# Substitutions in a minibinder against acyl carrier protein

The starting design was a helical minibinder of 93 residues, modelled against an acyl carrier protein from Terriglobia. All structures and binding effects described here were computed, not measured.

Target sequence: MNDELTQRVIKIIAATQHIELEKITPESTFQELGIDSLDGINILFALENEFSIDIPDDAGQQIRTVREMVNGVRTLISGGDPAQAQA

Starting design: SEEEEKKLKKFFDEAIDKAYALMDEPDIPEKRKAWRLLYLPHESFKIYKKLKAIGAKDAEKYLERLEELEKKVFEYLGDKFKDQIEEYLRLRQ

Predicted structure:
Amino acid sequence: MNDELTQRVIKIIAATQHIELEKITPESTFQELGIDSLDGINILFALENEFSIDIPDDAGQQIRTVREMVNGVRTLISGGDPAQAQA
Amino acid sequence: SEEEEKKLKKFFDEAIDKAYALMDEPDIPEKRKAWRLLYLPHESFKIYKKLKAIGAKDAEKYLERLEELEKKVFEYLGDKFKDQIEEYLRLRQ
């Protein structure tokens, strides 16, 4: 059920936030991981670099879980609009 | 604990250095650069709190360095990015 994209996103969150990989699941919320709004923006920048994608500044406003973040990245890699992924 | 303190100080130094380097780049600041710059003192403040929590004797020197960086970052960004600065300060505690 966990694909390679999910694992890569989890690794980036763990590295940027200094969180043990085992504490992060696709169902984890950013609130329970202690990730505040400024931390979230930094994670999005790291994802842009890792996947060579352009993430709009407002894309993260509706994303509350790791799974939602992964879904947004998957859509952007496919050349899609992140707003469609949230819909 | 001595190894943890050394790692924390290294991370702090790197964050501070990155912030000064970003301000030295010739580009005009825009919203994305403002967030990149503000994240670095945000991270540095979290590191300072960890240094204080583990009893680092020189933790207040790190706070002084952070406050110096904050002044320069706020001056660099100016009133144009007041909203971003206010969000940073809200999280700063």
């Amino acid at each position: 059920m966990n694909d390679e994209l999910t694992q890569r996103v989890i690794k980036i969150i763990a590295a940027t936030q200094h969180i043990e990989l085992e504490k992060i699941t696709p169902e984890s919320t950013f609130q329970e991981l202690g990730i505040d709004s400024l931390d979230g923006i930094n994670i999005l920048f790291a994802l842009e670099n890792e996947f060579s994608i352009d993430i709009p500044d407002d894309a993260g406003q509706q994303i509350r879980t790791v799974r939602e973040m992964v879904n947004g990245v998957r859509t952007l890699i496919s050349g899609g609009d992140p707003a469609q992924a949230q819909a | 604990s001595e190894e943890e303190e050394k790692k924390l100080k290294k991370f702090f130094d790197e964050a501070i250095d990155k912030a000064y380097a970003l301000m030295d780049e010739p580009d005009i600041p825009e919203k994305r650069k403002a967030w990149r710059l503000l994240y670095l003192p945000h991270e540095s403040f979290k590191i300072y709190k960890k240094l204080k929590a583990i009893g680092a004797k020189d933790a207040e020197k790190y706070l002084e360095r952070l406050e110096e960086l904050e002044k320069k970052v706020f001056e660099y960004l100016g009133d144009k990015f007041k909203d971003q600065i206010e969000e940073y300060l809200r999280l700063r505690q």

The binder sat on the target mainly through helix 2. Its W35 and Y39 lay against target L38, with W35 also reaching I41 and F45, and Y39 reaching N42. Binder R32 and R36 rested on target F45, and R32 formed a salt bridge with target E48. Farther along, binder H42 hydrogen-bonded to target D36 and D39, while binder K46 paired with their negative charges. From helix 1, F11 touched target H18. From helix 4, E87 hydrogen-bonded to target S37 and L91 leaned on target D36.

Each step made several binder substitutions together in the best design so far.

## Step 1: F11→H, K46→Y, R90→E

With F11→H, K46→Y and R90→E, the design ranked lower and was set aside. H11 still lay against target H18, and position 90 gave up only a glancing contact with target S37. The clearest loss was at 46, where the neutral tyrosine merely grazed target H18 and could not replace the salt bridges to target D36 and D39.

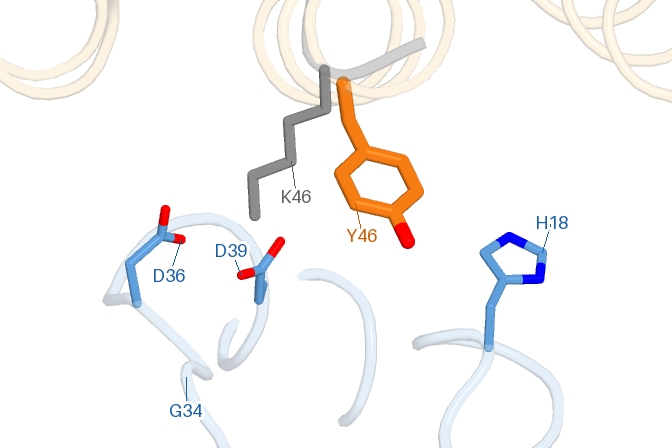
K46→Y near target H18, G34, D36 and D39, with the old side chain gray, the new one orange and target residues blue. Only one of the repeated predictions is pictured each time, with dashes for its possible hydrogen bonds; the text follows the consensus of the predictions, so the two can differ.

## Step 2: Y39→L, H42→Y

Y39→L and H42→Y reduced predicted binding, so the starting design stayed. The variant could not be placed reliably on the target. Leucine is shorter than the tyrosine that had covered target L38 and N42, and tyrosine at 42 may have fitted poorly where histidine had bonded to target D36 and D39.

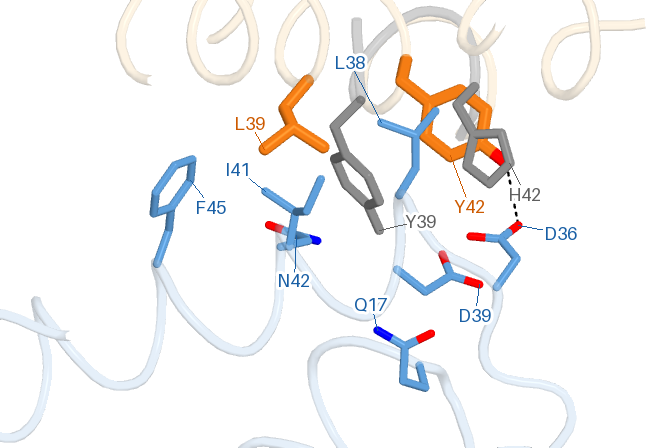
Y39→L and H42→Y beside target D36, L38, D39 and N42.

## Step 3: Y39→K, E87→R, Y88→H

The combination of Y39→K, E87→R and Y88→H ranked far lower and was dropped. Its position on the target was uncertain. Lysine put a charge where a ring had lain on target L38, and arginine removed the carboxylate that had bonded to target S37; either could have hurt. Binder Y88 had only brushed target L38.

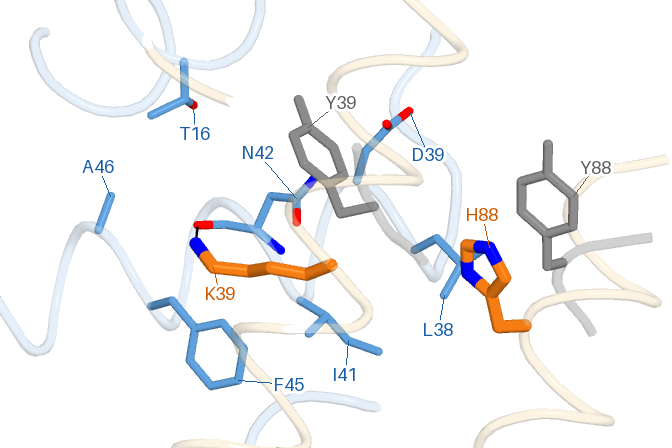
Y39→K and Y88→H near target L38, D39, I41 and N42.

## Step 4: F11→Y, K46→F

After F11→Y and K46→F, predicted binding was reduced, and neither was kept. Y11 preserved the contact with target H18, but F46 found no lasting partner. A new salt bridge between binder K31 and target D57 apparently did not make up for leaving the target's D36 and D39 without their lysine.

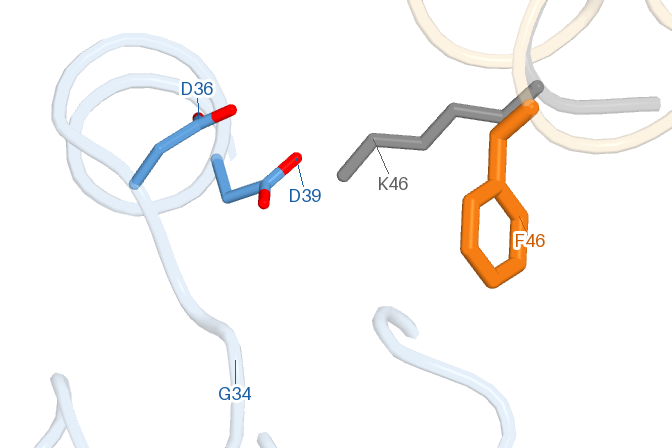
K46→F with target G34, D36 and D39.

## Step 5: F11→W, E43→K

F11→W with E43→K ranked higher and became the best design so far. Tryptophan offered target H18 a broader ring. Binder E43 had hardly reached that histidine, whereas K43 lay against it and formed a hydrogen bond. Trading a negative charge for a positive one may also have suited this acidic target, though the two substitutions' contributions could not be separated.

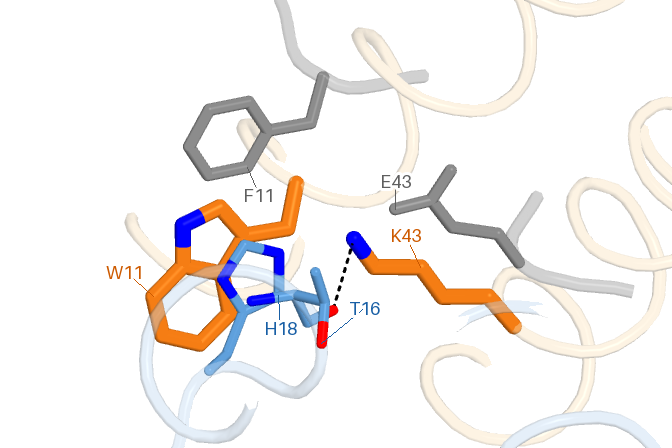
E43→K and F11→W beside target T16 and H18.

## Step 6: R32→E, L91→Y

Predicted binding fell sharply with R32→E and L91→Y, and both were discarded. No dependable binding arrangement emerged. Glutamate at 32 would face target E48 with a like charge, plausibly turning attraction into repulsion. Tyrosine may also have been too bulky at 91, where leucine had been resting on target L38.

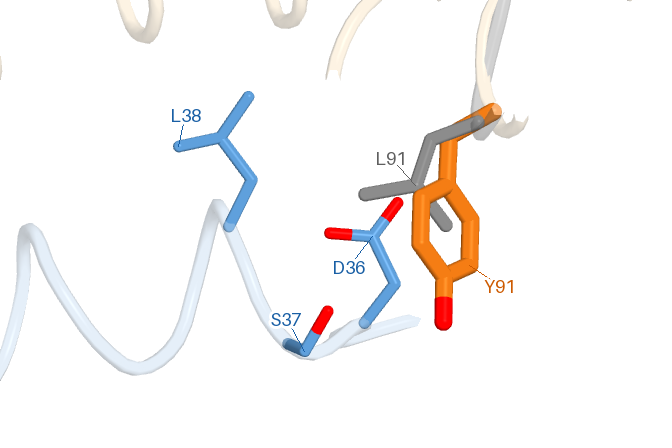
L91→Y, with the variant laid onto the earlier design's pose, near target D36, S37 and L38.

## Step 7: H42→R, K43→F

The variant carrying H42→R and K43→F ranked much lower and was not kept. Its placement was unreliable. Arginine might seem a natural partner for target D36 and D39, but the compact histidine had bonded to them while also fitting against target L38, so shape may have mattered more than charge. Phenylalanine, meanwhile, could not supply K43's hydrogen bond to target H18.

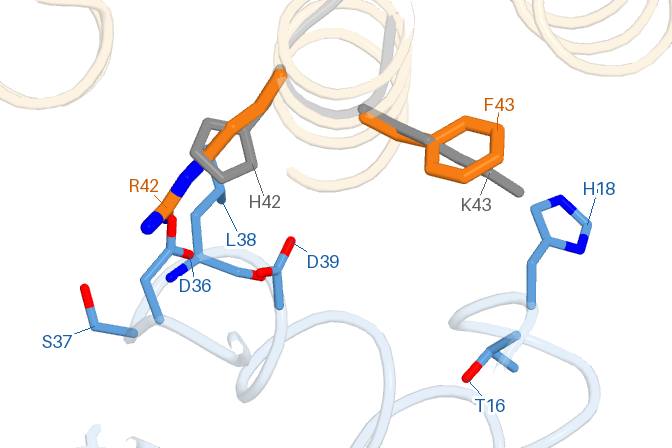
K43→F and H42→R, superposed on the earlier design's pose, with target H18, D36, L38 and D39.

## Step 8: L40→Q, F74→L

L40→Q and F74→L improved predicted binding and were carried forward. Neither position, in helix 2 and helix 3 respectively, made a lasting contact with the target before or after. The contacts therefore did not explain the gain, although a shift in the binder's own packing was possible.

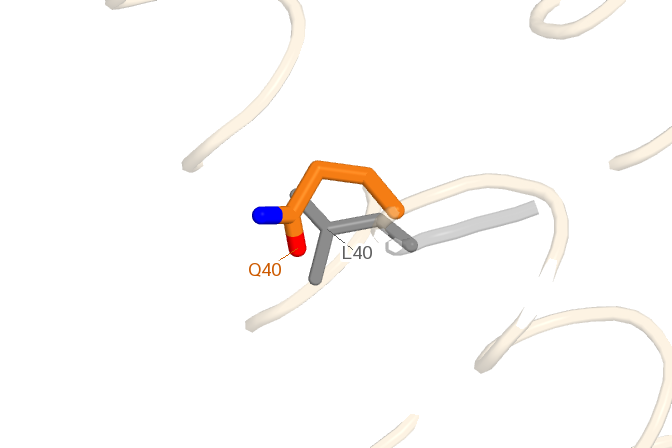
L40→Q, with no target residue close enough to be drawn.

## Step 9: K31→R, K46→R, Y88→G

Together, K31→R, K46→R and Y88→G ranked far lower, leaving the step 8 design in place. No trustworthy complex was predicted. The arginines conserved charge, at 31 near target D57 and at 46 near target D36 and D39, but changed its geometry. Glycine removed a ring that by now lay on target L38, and may also have loosened helix 4.

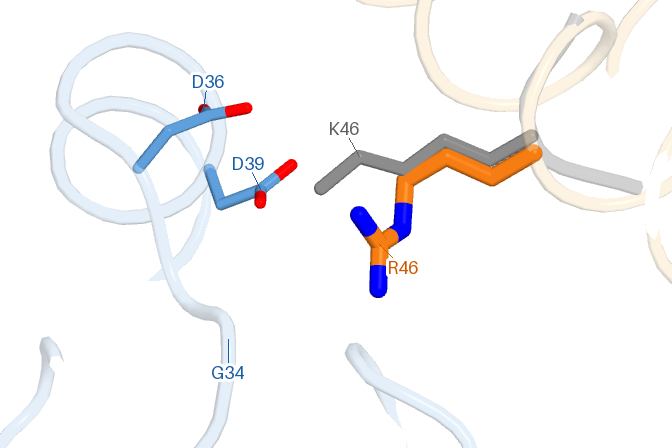
K46→R, overlaid on the earlier design's pose, near target G34, D36 and D39.

## Step 10: R32→K, R36→E, S44→M

R32→K, R36→E and S44→M ranked higher, giving a new best design so far. K32 retained the contact with target F45 and the salt bridge to target E48. E36 still lay against target F45 and added a hydrogen bond to target N42, whose amide can donate to a carboxylate. Binder W35 also gained a hydrogen bond to target D57. These bonds may account for the gain, though an indirect effect of position 44, which never held contact with the target, was not excluded.

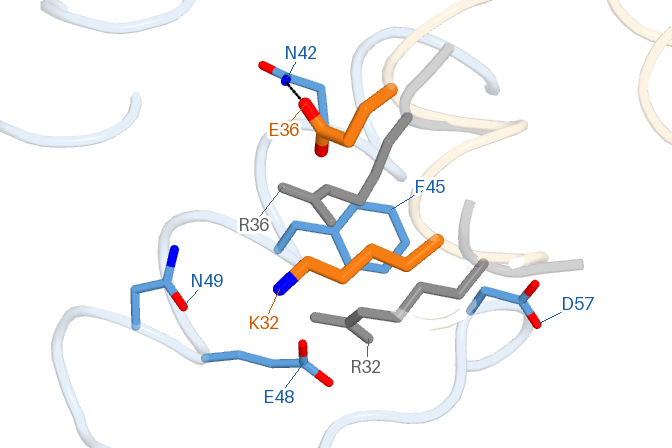
R32→K and R36→E with target N42, F45, E48, N49 and D57.

## Step 11: K32→Y, L38→N

K32→Y and L38→N greatly reduced predicted binding and were rejected. The variant had no well-defined position on the target. Tyrosine lacked the charge to pair with target E48. The binder's L38 had only skimmed the target's L38, but a polar asparagine there may have disturbed the packing of helix 2.

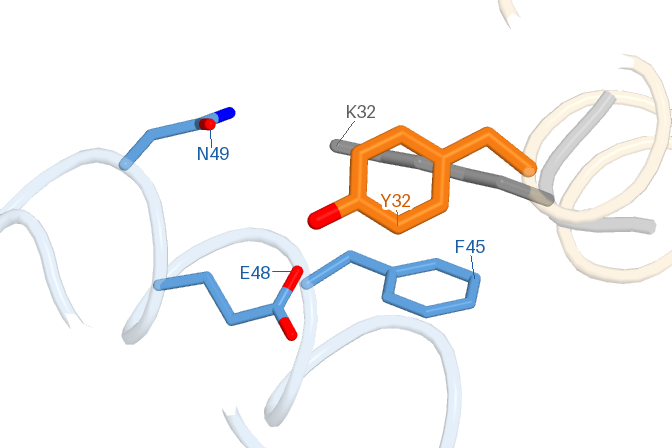
K32→Y, laid onto the earlier design's pose, beside target F45, E48 and N49.

## Step 12: W11→E, K43→D

With W11→E and K43→D, the design ranked much lower and was abandoned. E11 scarcely reached target H18, which the tryptophan had covered. K43 had by then only a marginal contact with that histidine, as did D43. Binder K46 also lost its salt bridge to target D36. Losing the ring and adding negative charge near an acidic surface probably both played a part.

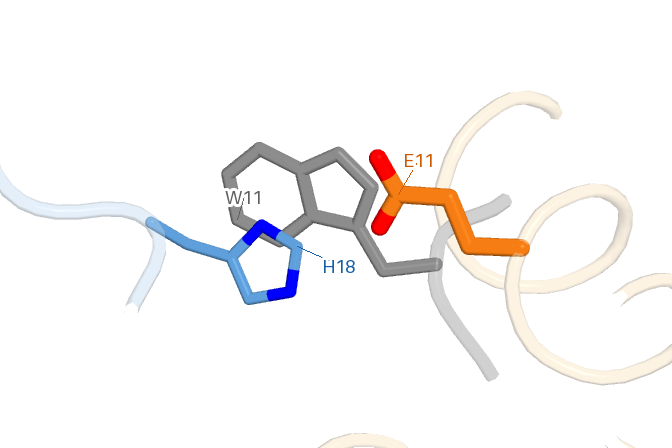
W11→E next to target H18.

## Step 13: K46→M, E87→D

A large drop in predicted binding followed K46→M and E87→D, so neither was retained. Methionine resembles lysine in shape but is uncharged, and it kept neither the salt bridges to target D36 and D39 nor the hydrogen bond to the backbone of target G34. Aspartate, one carbon shorter than glutamate, no longer held target S37. Binder Y88 also came away from target L38.

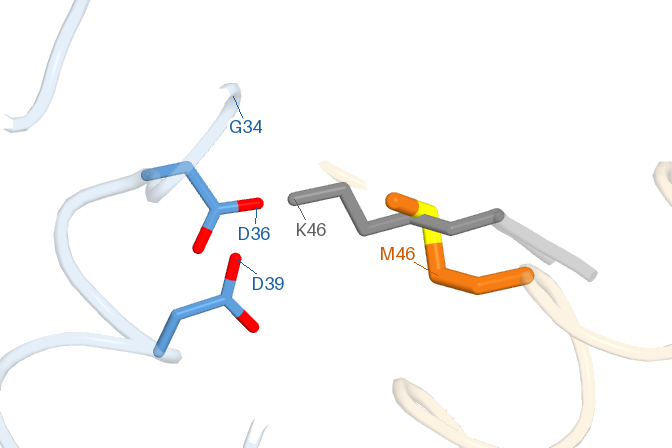
K46→M near target G34, D36 and D39.

## Step 14: W11→F, K46→I

W11→F plus K46→I ranked far lower and went no further. The complex could not be modelled with confidence. Phenylalanine had contacted target H18 in the starting design, so isoleucine was the likelier cause: it offered nothing polar to target G34, D36 or D39.

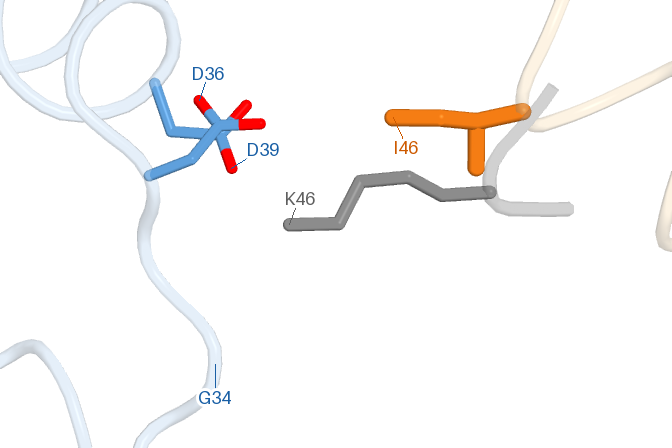
K46→I alongside target G34, D36 and D39.

## Step 15: W35→F, K43→R

Predicted binding was reduced by W35→F and K43→R, and the step 10 design remained. F35 still covered target L38, I41 and F45 but, lacking tryptophan's ring NH, lost the bond to target D57. R43 lost even the lysine's faint contact with target H18. Binder Y39 let go of the backbone of target T16, and binder Y88 and L91 left target L38, suggesting a wider shift.

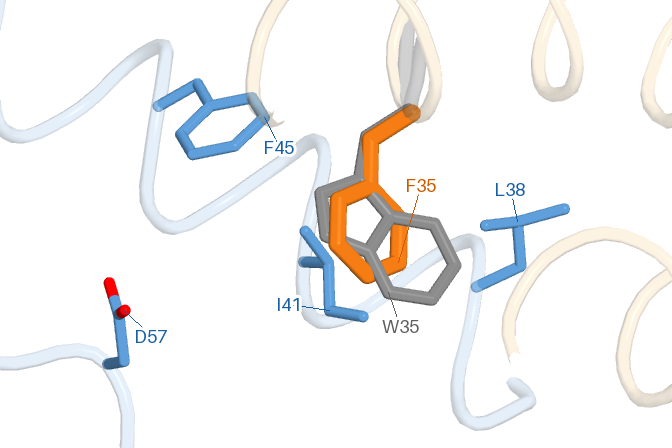
W35→F with target L38, I41, F45 and D57.

## Step 16: K32→W, H42→Y

The design with K32→W and H42→Y ranked far lower and was not adopted. W32 spread over target I41, L44 and F45, but traded the salt bridge to target E48 for a hydrogen bond. Y42 bonded to target D36 but no longer to D39. Binder I28 gained target F45, and binder Y39 exchanged its bond to target T16 for one to target D39. Binder W35, however, lost target F45 and its bond to D57, so the added bulk seemed to displace better interactions.

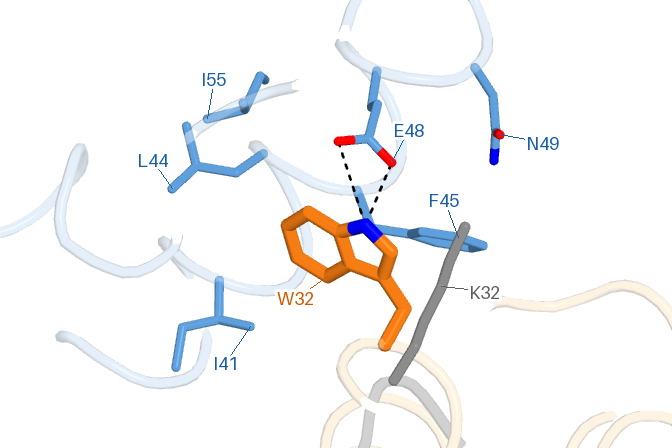
K32→W among target I41, L44, F45 and E48.

## The final design

The best design overall came from step 10 and carried F11→W, R32→K, R36→E, L40→Q, E43→K, S44→M and F74→L. It ranked far higher than the start, with a confidently predicted interface.

Final design: SEEEEKKLKKWFDEAIDKAYALMDEPDIPEKKKAWELLYQPHKMFKIYKKLKAIGAKDAEKYLERLEELEKKVLEYLGDKFKDQIEEYLRLRQ

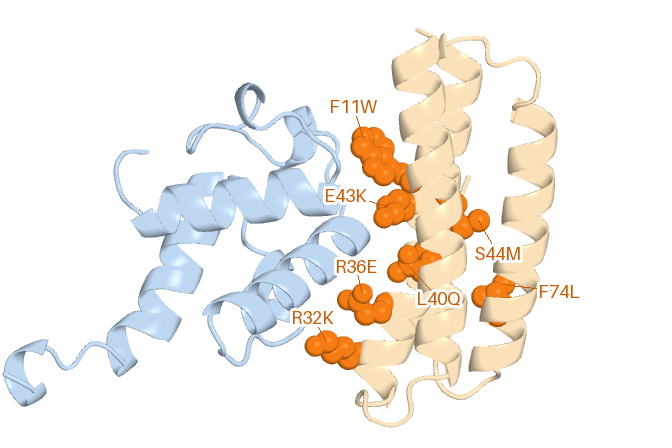
The whole final complex, with the target pale blue, the binder pale orange and side chains that differ from the start shown as orange spheres.

## What this target wants from a binder

Because no substitution was tested alone, these preferences are inferences. The predictions favored an aromatic center over target L38, I41 and F45, built from rings that also form hydrogen bonds: binder W35 to target D57, and binder Y39 to target Q17 and the T16 backbone. Binder Y88 and L91 added cover on target L38, and W11 covered target H18.

Around that center, they favored well-fitted polar partners. Binder H42 and K46 served target D36 and D39, and every variant replacing either ranked lower. Lysine or arginine at binder 32 matched target E48, and binder K31 matched target D57. Glutamates at binder 36 and 87 suited the neutral donors, target N42 and S37.

The predictions argued against uncharged residues at binder 32 or 46, acids at 11, 32 or 43, larger side chains at 42, and shortening 35, 39, 87 or 88. Extra hydrophobic contact was not favored when it came at the cost of a salt bridge.